# Mutations in an antibody Fv modelled against a GIY-YIG nuclease family protein

The target was a GIY-YIG nuclease family protein from Fusobacteriaceae.

Target sequence: MESNLWYVYMLRCEDNSIYTGIAKNYEKRFKEHLDGVGAKYTKSRKPVKIEKIFQCFTRSEASKLEYKIKKLTKIKKEKLIFE

Starting Fv (H: heavy, L: light, each numbered sequentially; target residues are unprefixed): VH: QVQLQQSDAELVKPGASVKISCKASGYTFTDYFMHWAKQKPEQGLEWIGYIDPKSGKTKYNEKFKGKATLTADKSSSTAYMQLNSLTSEDSAVYFCKRENGPHWGQGTTLTVSS VL: DIQMTQSPASLSVSVGETVTITCRASENILDVLAWYQQKQGKSPQLLVYAADSLLDGVPSRFSGSGSGTQYSLKINSLQSEDFGSYYCQHSLFIPYTFGGGTRLEIK

Here is the predicted structure of the unmutated complex.
């Protein structure tokens, strides 16, 4: 049974950077990133693990939050992850 | 339809412990974090913490560390909050709430009488 | 911790008037903010999520707005059933703090 939620997810990459994306199925999306078919960023910086997810009501909510998280400094992104 | 059914009101003595339950139905219990909140009479709401029912991982408001312990039983789709070393300051209504949704339990009133 | 400063603490108004309740966050909460209505003896009821998104089934006289650190809930043409308490809450960084609440009393 698949959830109707949208997620914002944050991935740790092998160079210690953080990638932010959205998906309905973040585990399937993580596997796509691992297989090199997820996004341009993660093709050159292999993801290591999912650090954080946010559960959102809609794709629009998830997209807006994704955009805002992407503009945060590394320090602020790390704070979101450590909670 | 999603429903969160909390356990009945409790009247307890200072120093005791209580375990409040929140039984979930109408959705996949392990897909959503479960939050807990406290509301004292004539005061606002305080967030206590959450549990991820899938992994058992918890996060707490620092104010409630040592006071509250959150657990979940996947087989019964039930979340629990244990409150320890009760004092009159713990008298309140306690709510469970599913993450990212409009769904709250009906509340459990705890009265700690001296 | 992010502090949520909600105002006014109480408000007495007549049916038909327009009410604005405000909430200020001590730091940017990225619009991860909800508004709740609570009747005496009941659980809170979600009105608005993500700062400005109205939950399905909530009357259109309710609206949320704001961004960053400043947020508002507006009730147009107040109805008698709108009496009660209102709370904002952010859910960006733990702890997920609530505003102090606004008690809305109808004259």
């Amino acid at each position: 049974m698949e959830s109707n939620l949208w997620y914002v997810y944050m991935l740790r990459c092998e160079d210690n950077s953080i990638y932010t994306g959205i998906a309905k199925n973040y585990e399937k999306r993580f596997k796509e990133h691992l297989d090199g078919v997820g996004a341009k960023y993660t093709k050159s910086r292999k993801p290591v693990k999912i650090e954080k997810i946010f559960q959102c009501f809609t794709r629009s909510e998830a997209s807006k939050l994704e955009y805002k998280i992407k503009k945060l400094t590394k320090i602020k992104k790390e704070k979101l992850i450590f909670e | 339809q999603v429903q969160l059914q909390q356990s009945d009101a409790e009247l307890v003595k200072p120093g005791a412990s209580v375990k409040i339950s929140c039984k979930a139905s109408g959705y996949t219990f392990t897909d959503y974090f479960m939050h807990w909140a406290k509301q004292k009479p004539e005061q606002g709401l305080e967030w206590i913490g959450y549990i991820d029912p899938k992994s058992g991982k918890t996060k707490y408001n620092e104010k409630f560390k040592g006071k509250a312990t959150l657990t979940a039983d996947k087989s019964s789709s039930t979340a629990y909050m244990q409150l320890n070393s009760l004092t009159s300051e713990d008298s309140a209504v306690y709510f469970c709430k599913r993450e990212n949704g409009p769904h709250w339990g009906q509340g459990t009133t705890l009265t700690v009488s001296s | 911790d992010i502090q949520m400063t909600q105002s006014p603490a109480s408000l007495s108004v007549s049916v038909g008037e327009t009410v604005t309740i405000t909430c200020r966050a001590s730091e940017n909460i990225l619009d991860v903010l909800a508004w709740y209505q609570q009747k005496q003896g009941k659980s809170p009821q979600l009105l608005v999520y993500a700062a400005d998104s109205l939950l399905d089934g909530v009357p259109s006289r309710f609206s949320g707005s704001g961004s960053g650190t400043q947020y508002s809930l507006k009730i147009n043409s107040l109805q008698s059933e709108d009496f009660g308490s209102y709370y904002c809450q952010h859910s960006l960084f733990i702890p997920y703090t609530f505003g102090g609440g606004t008690r809305l009393e109808i004259k």

Every structure and binding effect described here was predicted by computation rather than measured.

## CDR3 loops and neighbouring sites

If tested, the mutant H:E99R, H:G101F, L:I94S would be expected to fall far behind the starting design, which served as the template. H:Glu99 had packed on Gln55, H:Gly101 had grazed Phe57, and L:Ile94 had packed on Glu83. No reliable pose emerged; charge reversal or added bulk in CDR-H3 may have contributed.

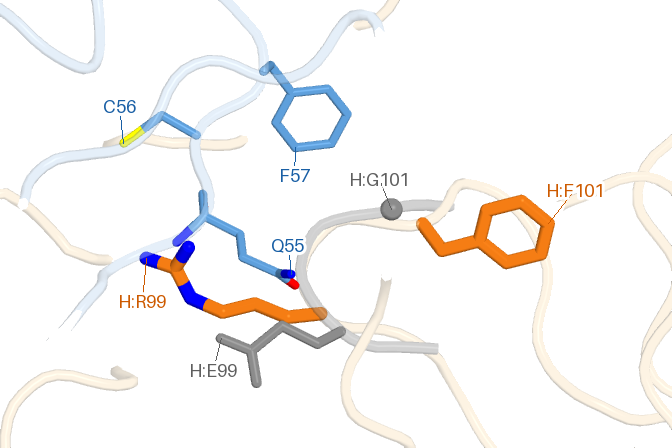
H:E99R and H:G101F overlaid on the template's pose near Gln55, Cys56 and Phe57, with old side chains gray, new ones orange and target residues blue. Each close-up shows one of several predicted models, with close polar atoms joined by dashes; the text goes by what most predictions agree on, which may be fewer bonds.

According to the model, L:F93M increased binding, and this mutant became the template. Phenylalanine had packed on Lys79 and Leu80, whereas methionine kept only Leu80. L:Leu92 gained a backbone hydrogen bond to Lys52, while H:Asp31 lost one to Gln55. The flexible side chain may have let CDR-L3 settle more favorably.

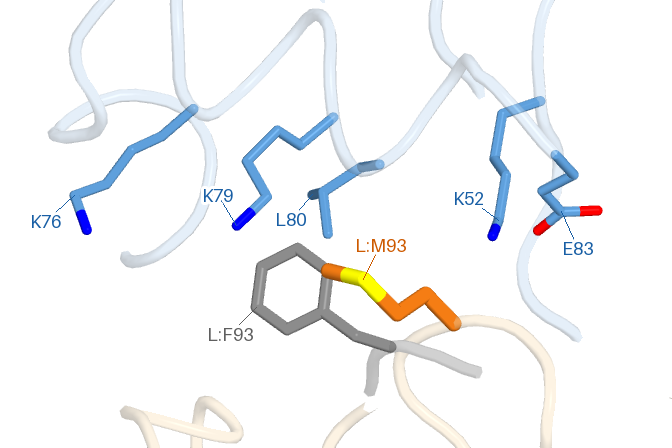
L:F93M near Lys79, Leu80 and Glu83.

Carrying H:D31S and L:M93F, the Fv was probably a much weaker binder than the template. H:Ser31 formed a backbone hydrogen bond to Gln55, which aspartate had only brushed. L:Phe93 regained Lys79, but the L:Leu92 bond to Lys52 disappeared, consistent with methionine supporting it.

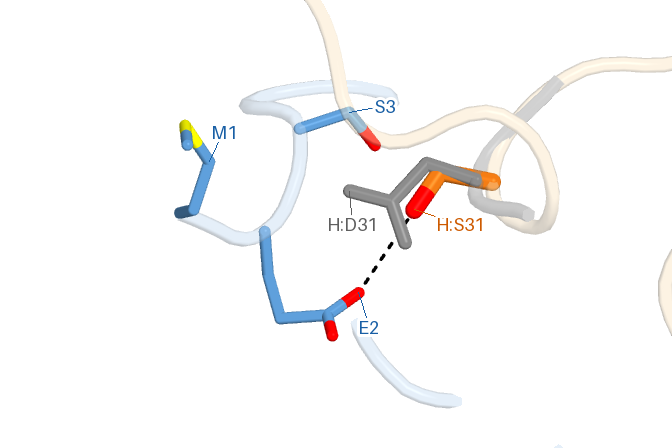
H:D31S near Met1, Glu2 and Ser3.

H:K59Y with L:L92V was expected to trail the template by a wide margin. H:Tyr59 lost the lysine's packing on Glu83. L:Val92 only skimmed Lys52, Phe54 and Leu80, apparently too short to replace leucine, although L:Leu30 picked up Leu80. Either mutation could have been responsible.

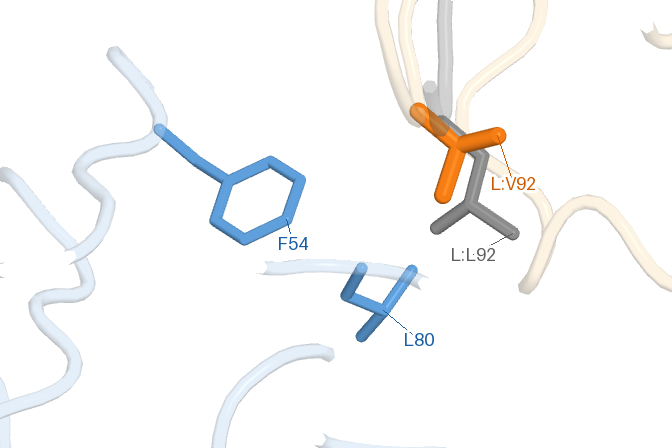
L:L92V near Phe54 and Leu80.

In the model, H:T28L, L:L30I and L:M93Y together sharply decreased binding. Heavy position 28 lost only a marginal contact with Met1. L:Ile30 kept Lys68 and Leu72 but lost Leu65, as did L:Val32. L:Tyr93 added Lys79 to its Leu80 contact, yet L:Leu92 lost both Phe54 and its bond to Lys52.

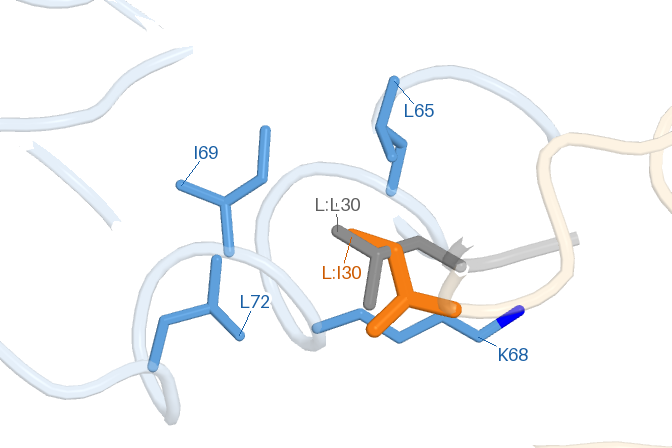
L:L30I near Leu65, Lys68 and Leu72.

## Heavy-chain loops and the light-chain hydrophobic patch

With H:D31R and L:Y96K, the Fv was probably a stronger binder, and it became the template. H:Arg31 replaced glancing contacts with backbone hydrogen bonds to Tyr7 and Gln55. L:Lys96 gave up the tyrosine's faint contacts with Lys52 and Glu83. The new bonds offered a plausible explanation, although neither mutation was tried alone.

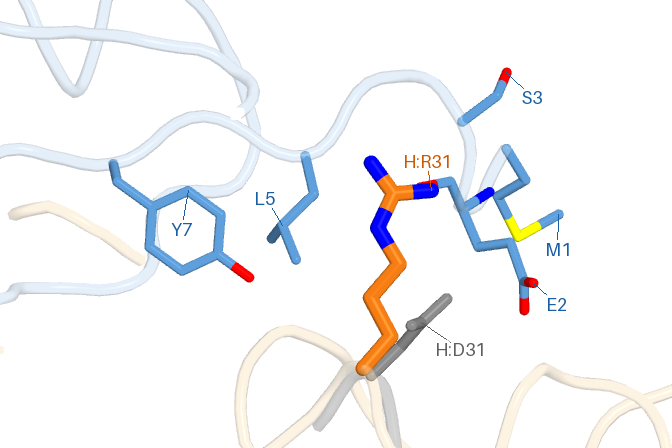
H:D31R near Ser3, Leu5 and Tyr7.

The mutant H:Y50G, H:G101S, L:S91Q was predicted to come out ahead and was adopted as the template. Heavy position 50 lost a faint contact with Glu83, while H:Ser101 and L:Gln91 grazed Phe57 and Phe54, as their predecessors had. These contacts did not explain the gain.

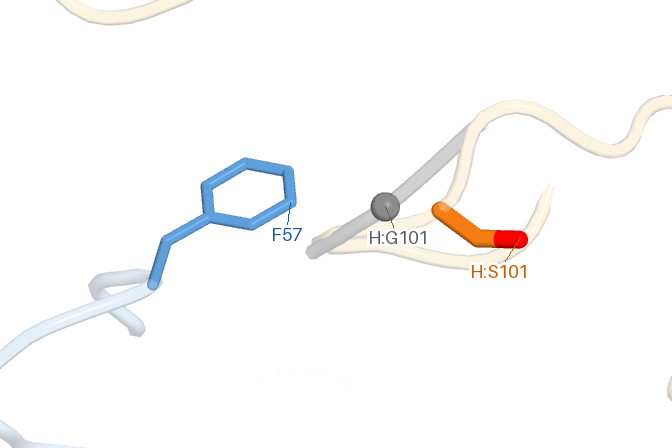
H:G101S near Phe57.

Modelling indicated that H:R31I left binding about the same, and the template was retained. Isoleucine lacked the packing on Leu5 that arginine made in this template, but kept the backbone hydrogen bond to Gln55. A positive charge therefore seemed unnecessary here.

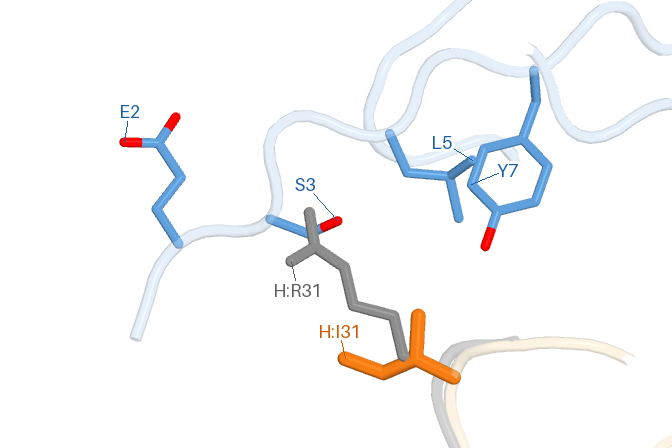
H:R31I near Ser3, Leu5 and Tyr7.

Bearing L:L30I and L:M93Y, the Fv was probably a weaker binder than the template. L:Tyr93 packed on Lys79 and Leu80, as methionine now did. Once more, L:Ile30 and L:Val32 lost Leu65, and L:Leu92 lost Phe54 and the Lys52 bond. These losses thus did not require H:T28L; branching near the backbone at position 30 or a ring at 93 may have displaced the loops.

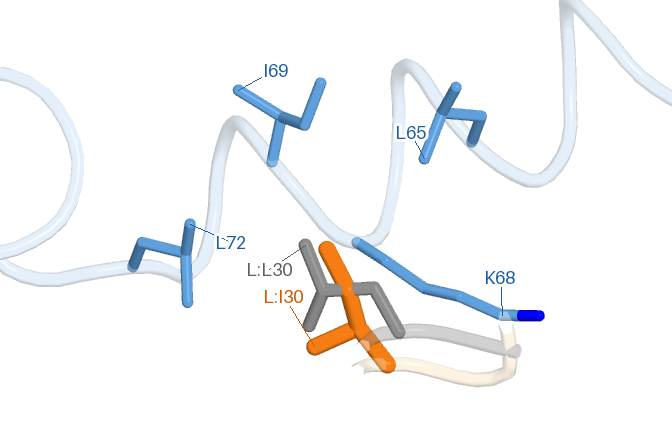
L:L30I near Leu65, Lys68 and Leu72.

## Around Phe57 and CDR-L1

In a test, H:S101T with L:Y49R would be expected to finish behind the template. H:Thr101 lost a slight contact with Phe57. L:Arg49 stayed on Phe57 and replaced the tyrosine's packing on Glu61 with a salt bridge. However, L:Leu46 left Phe57, the backbone hydrogen bonds from H:Phe33 to Gln55 and L:Leu92 to Lys52 vanished, and H:Lys59 approached the like-charged Lys52. The salt bridge apparently did not compensate.

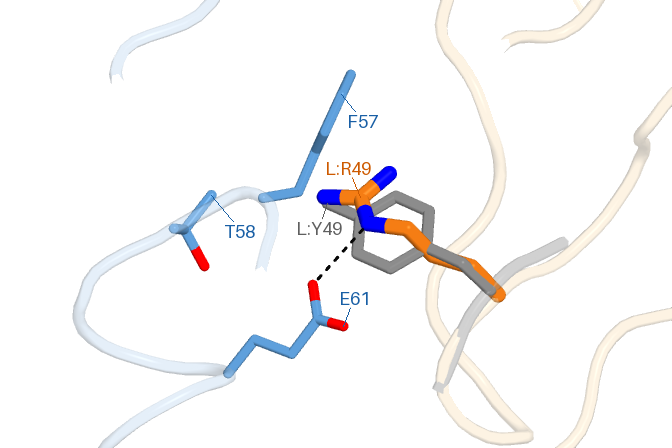
L:Y49R near Phe57, Thr58 and Glu61.

According to the model, L:D56Y left binding essentially unchanged, and it was not kept. Neither residue made a steady contact with the target.

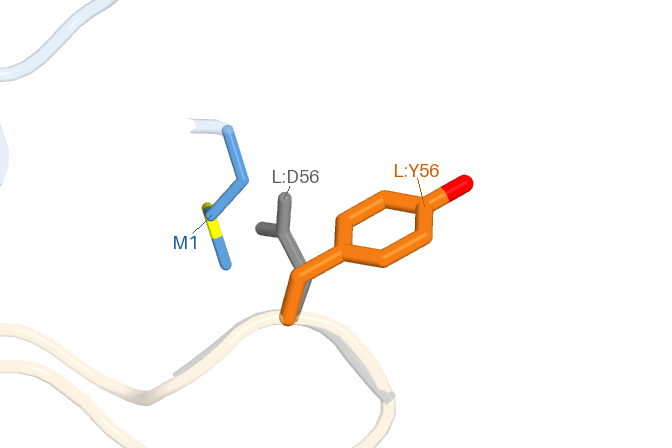
L:D56Y near Met1.

Carrying H:F33L and L:L30F, the Fv was probably a far weaker binder. H:Phe33 had packed on Ile53 and Gln55 and made a backbone hydrogen bond to the latter, while L:Leu30 had rested on Leu65, Lys68 and Leu72. The mutant had no dependable pose, possibly because both hydrophobic contacts had changed shape.

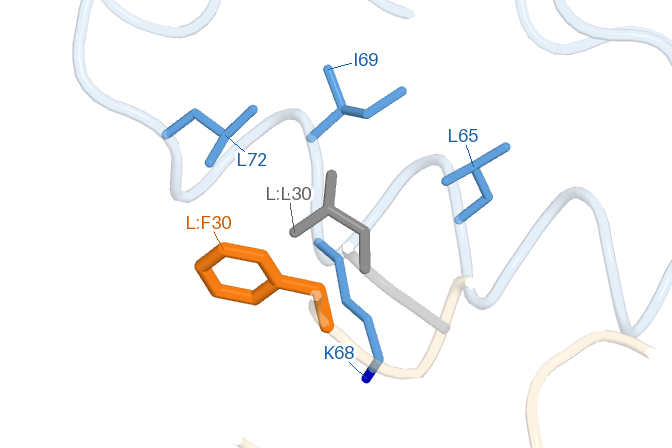
L:L30F near Leu65, Lys68 and Leu72.

The combination H:N100E, L:E27Y, L:D31W was expected to fall far behind the template. H:Asn100 had packed on Gln55 and Phe57 and hydrogen-bonded to the Cys56 backbone. L:Glu27 and L:Asp31 had formed salt bridges with Lys79 and Lys68, respectively, which aromatic residues cannot do. No trustworthy pose was obtained, and the individual effects remained unresolved.

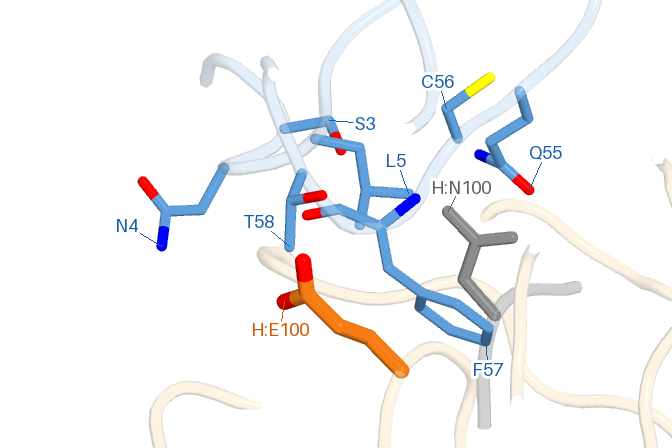
H:N100E near Gln55, Cys56 and Phe57.

## Interface edges and light-chain contacts

The model showed little change in binding with L:L55M and L:D56W, so the template stood. L:Met55 packed on Phe57, which leucine had only brushed, and position 56 remained out of contact.

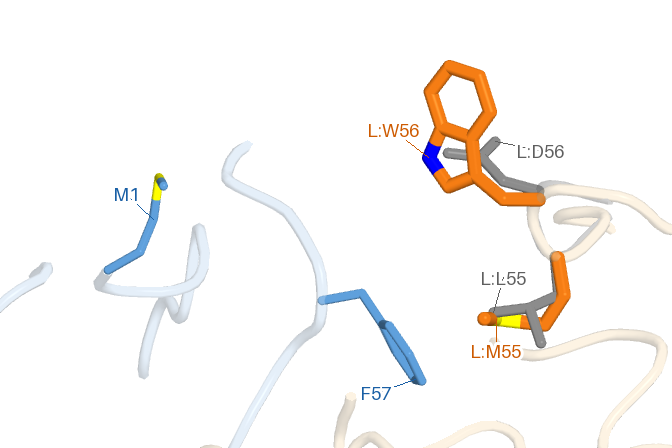
L:L55M and L:D56W near Met1 and Phe57.

With H:Y27F, H:K59R and L:D56N, the Fv probably bound much like the template, which was kept. H:Arg59 preserved the lysine's packing and salt bridge with Glu83, suggesting that either cation served. Heavy position 27 still grazed Glu2, and light position 56 still had no steady partner.

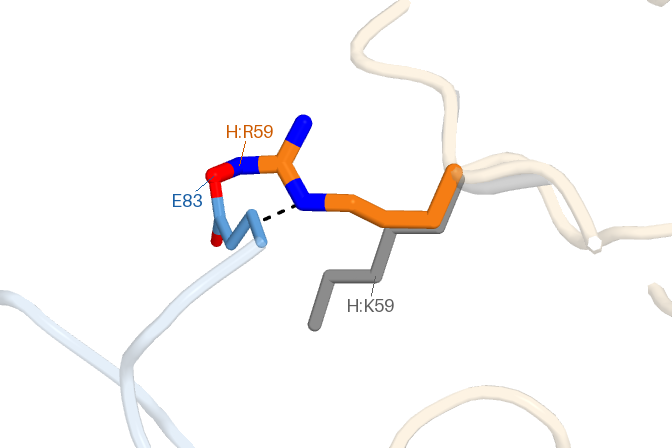
H:K59R near Glu83.

If tested, L:L55I would be expected to run level with the template, and it was not adopted. Like methionine, isoleucine packed on Phe57 more than leucine had, again without apparent benefit.

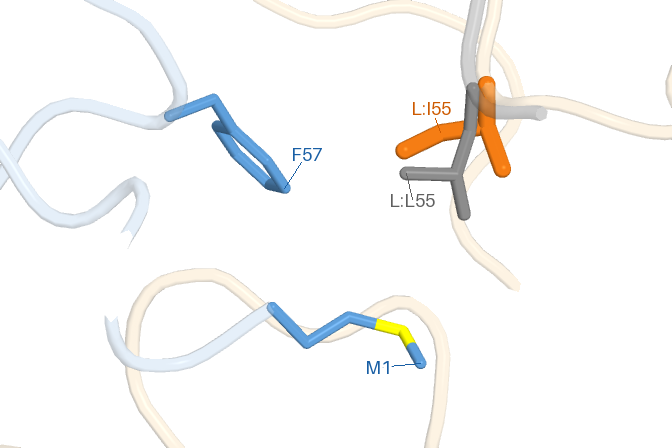
L:L55I near Met1 and Phe57.

According to the model, H:Y32S with L:D31E decreased binding. L:Glu31 kept its packing and salt bridge with Lys68, and L:Leu30 gained a backbone hydrogen bond there. H:Ser32 lost the tyrosine's packing on Leu5 and only brushed Gln55; H:Arg31 also left Leu5, and H:Phe33 lost Ile53 and its bond to Gln55. This suggested, without establishing, that the ring supported CDR-H1.

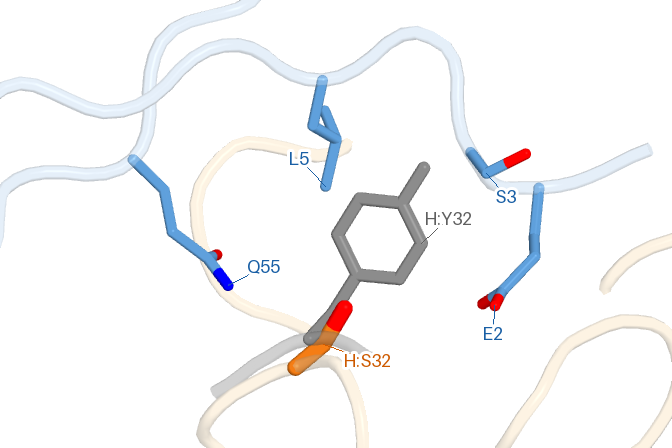
H:Y32S near Leu5 and Gln55.

Carrying L:L30Q and L:Y49V, the Fv was probably a much weaker binder, and no reliable pose was found. Polar glutamine may have been a poor match for Leu65 and Leu72, and valine may have been too small to replace the tyrosine on Phe57 and Glu61.

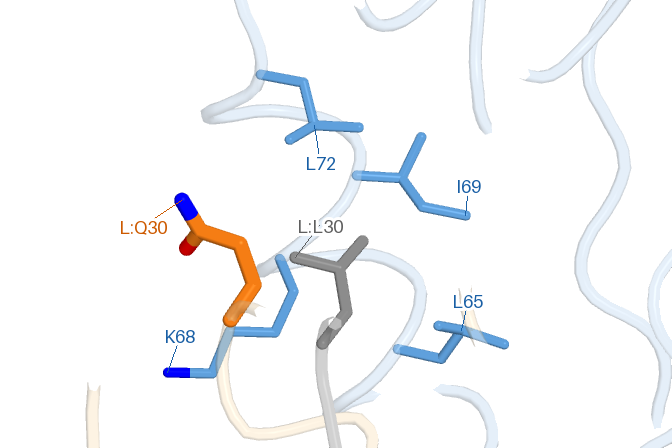
L:L30Q near Leu65, Lys68 and Leu72.

## The interface as a whole

The best design carried H:D31R, H:Y50G, H:G101S, L:S91Q, L:F93M and L:Y96K. It was predicted to bind far better than the starting Fv, with a confidently modelled interface.

Final Fv: VH: QVQLQQSDAELVKPGASVKISCKASGYTFTRYFMHWAKQKPEQGLEWIGGIDPKSGKTKYNEKFKGKATLTADKSSSTAYMQLNSLTSEDSAVYFCKRENSPHWGQGTTLTVSS VL: DIQMTQSPASLSVSVGETVTITCRASENILDVLAWYQQKQGKSPQLLVYAADSLLDGVPSRFSGSGSGTQYSLKINSLQSEDFGSYYCQHQLMIPKTFGGGTRLEIK

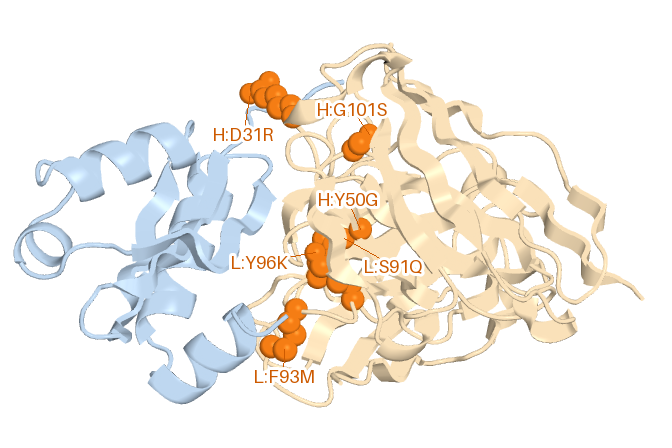
The final complex, with the target pale blue, the binder pale orange and side chains that differ from the start as orange spheres.

The predictions favored hydrophobic light-chain contacts: L:Leu30 and L:Val32 on Leu65, L:Leu92 on Phe54 and Leu80, and flexible L:Met93 on Leu80. Aromatic residues appeared to suit L:Tyr49 on Phe57 and Glu61, H:Tyr32 on Leu5, and H:Phe33 on Ile53 and Gln55. Backbone hydrogen bonds tied CDR-H1 to Gln55 and CDR-L3 to Lys52, while the small, polar H:Asn100 engaged the Cys56 backbone.

The favored design also matched charges, with L:Glu27 and L:Asp31 facing Lys79 and Lys68, and H:Lys54 and H:Lys59 facing Glu27 and Glu83. Heavy position 31 accepted arginine or isoleucine, and changes at light positions 55 and 56 made little difference.

The predictions argued against aromatic residues at light position 93, replacing L:Leu30, L:Leu92 or the contacting aromatics, removing salt-bridge partners, and altering H:Glu99 or H:Asn100. Apart from the preference for L:Met93 over phenylalanine, these cautions rested on combined mutations and remained inferences for any single position.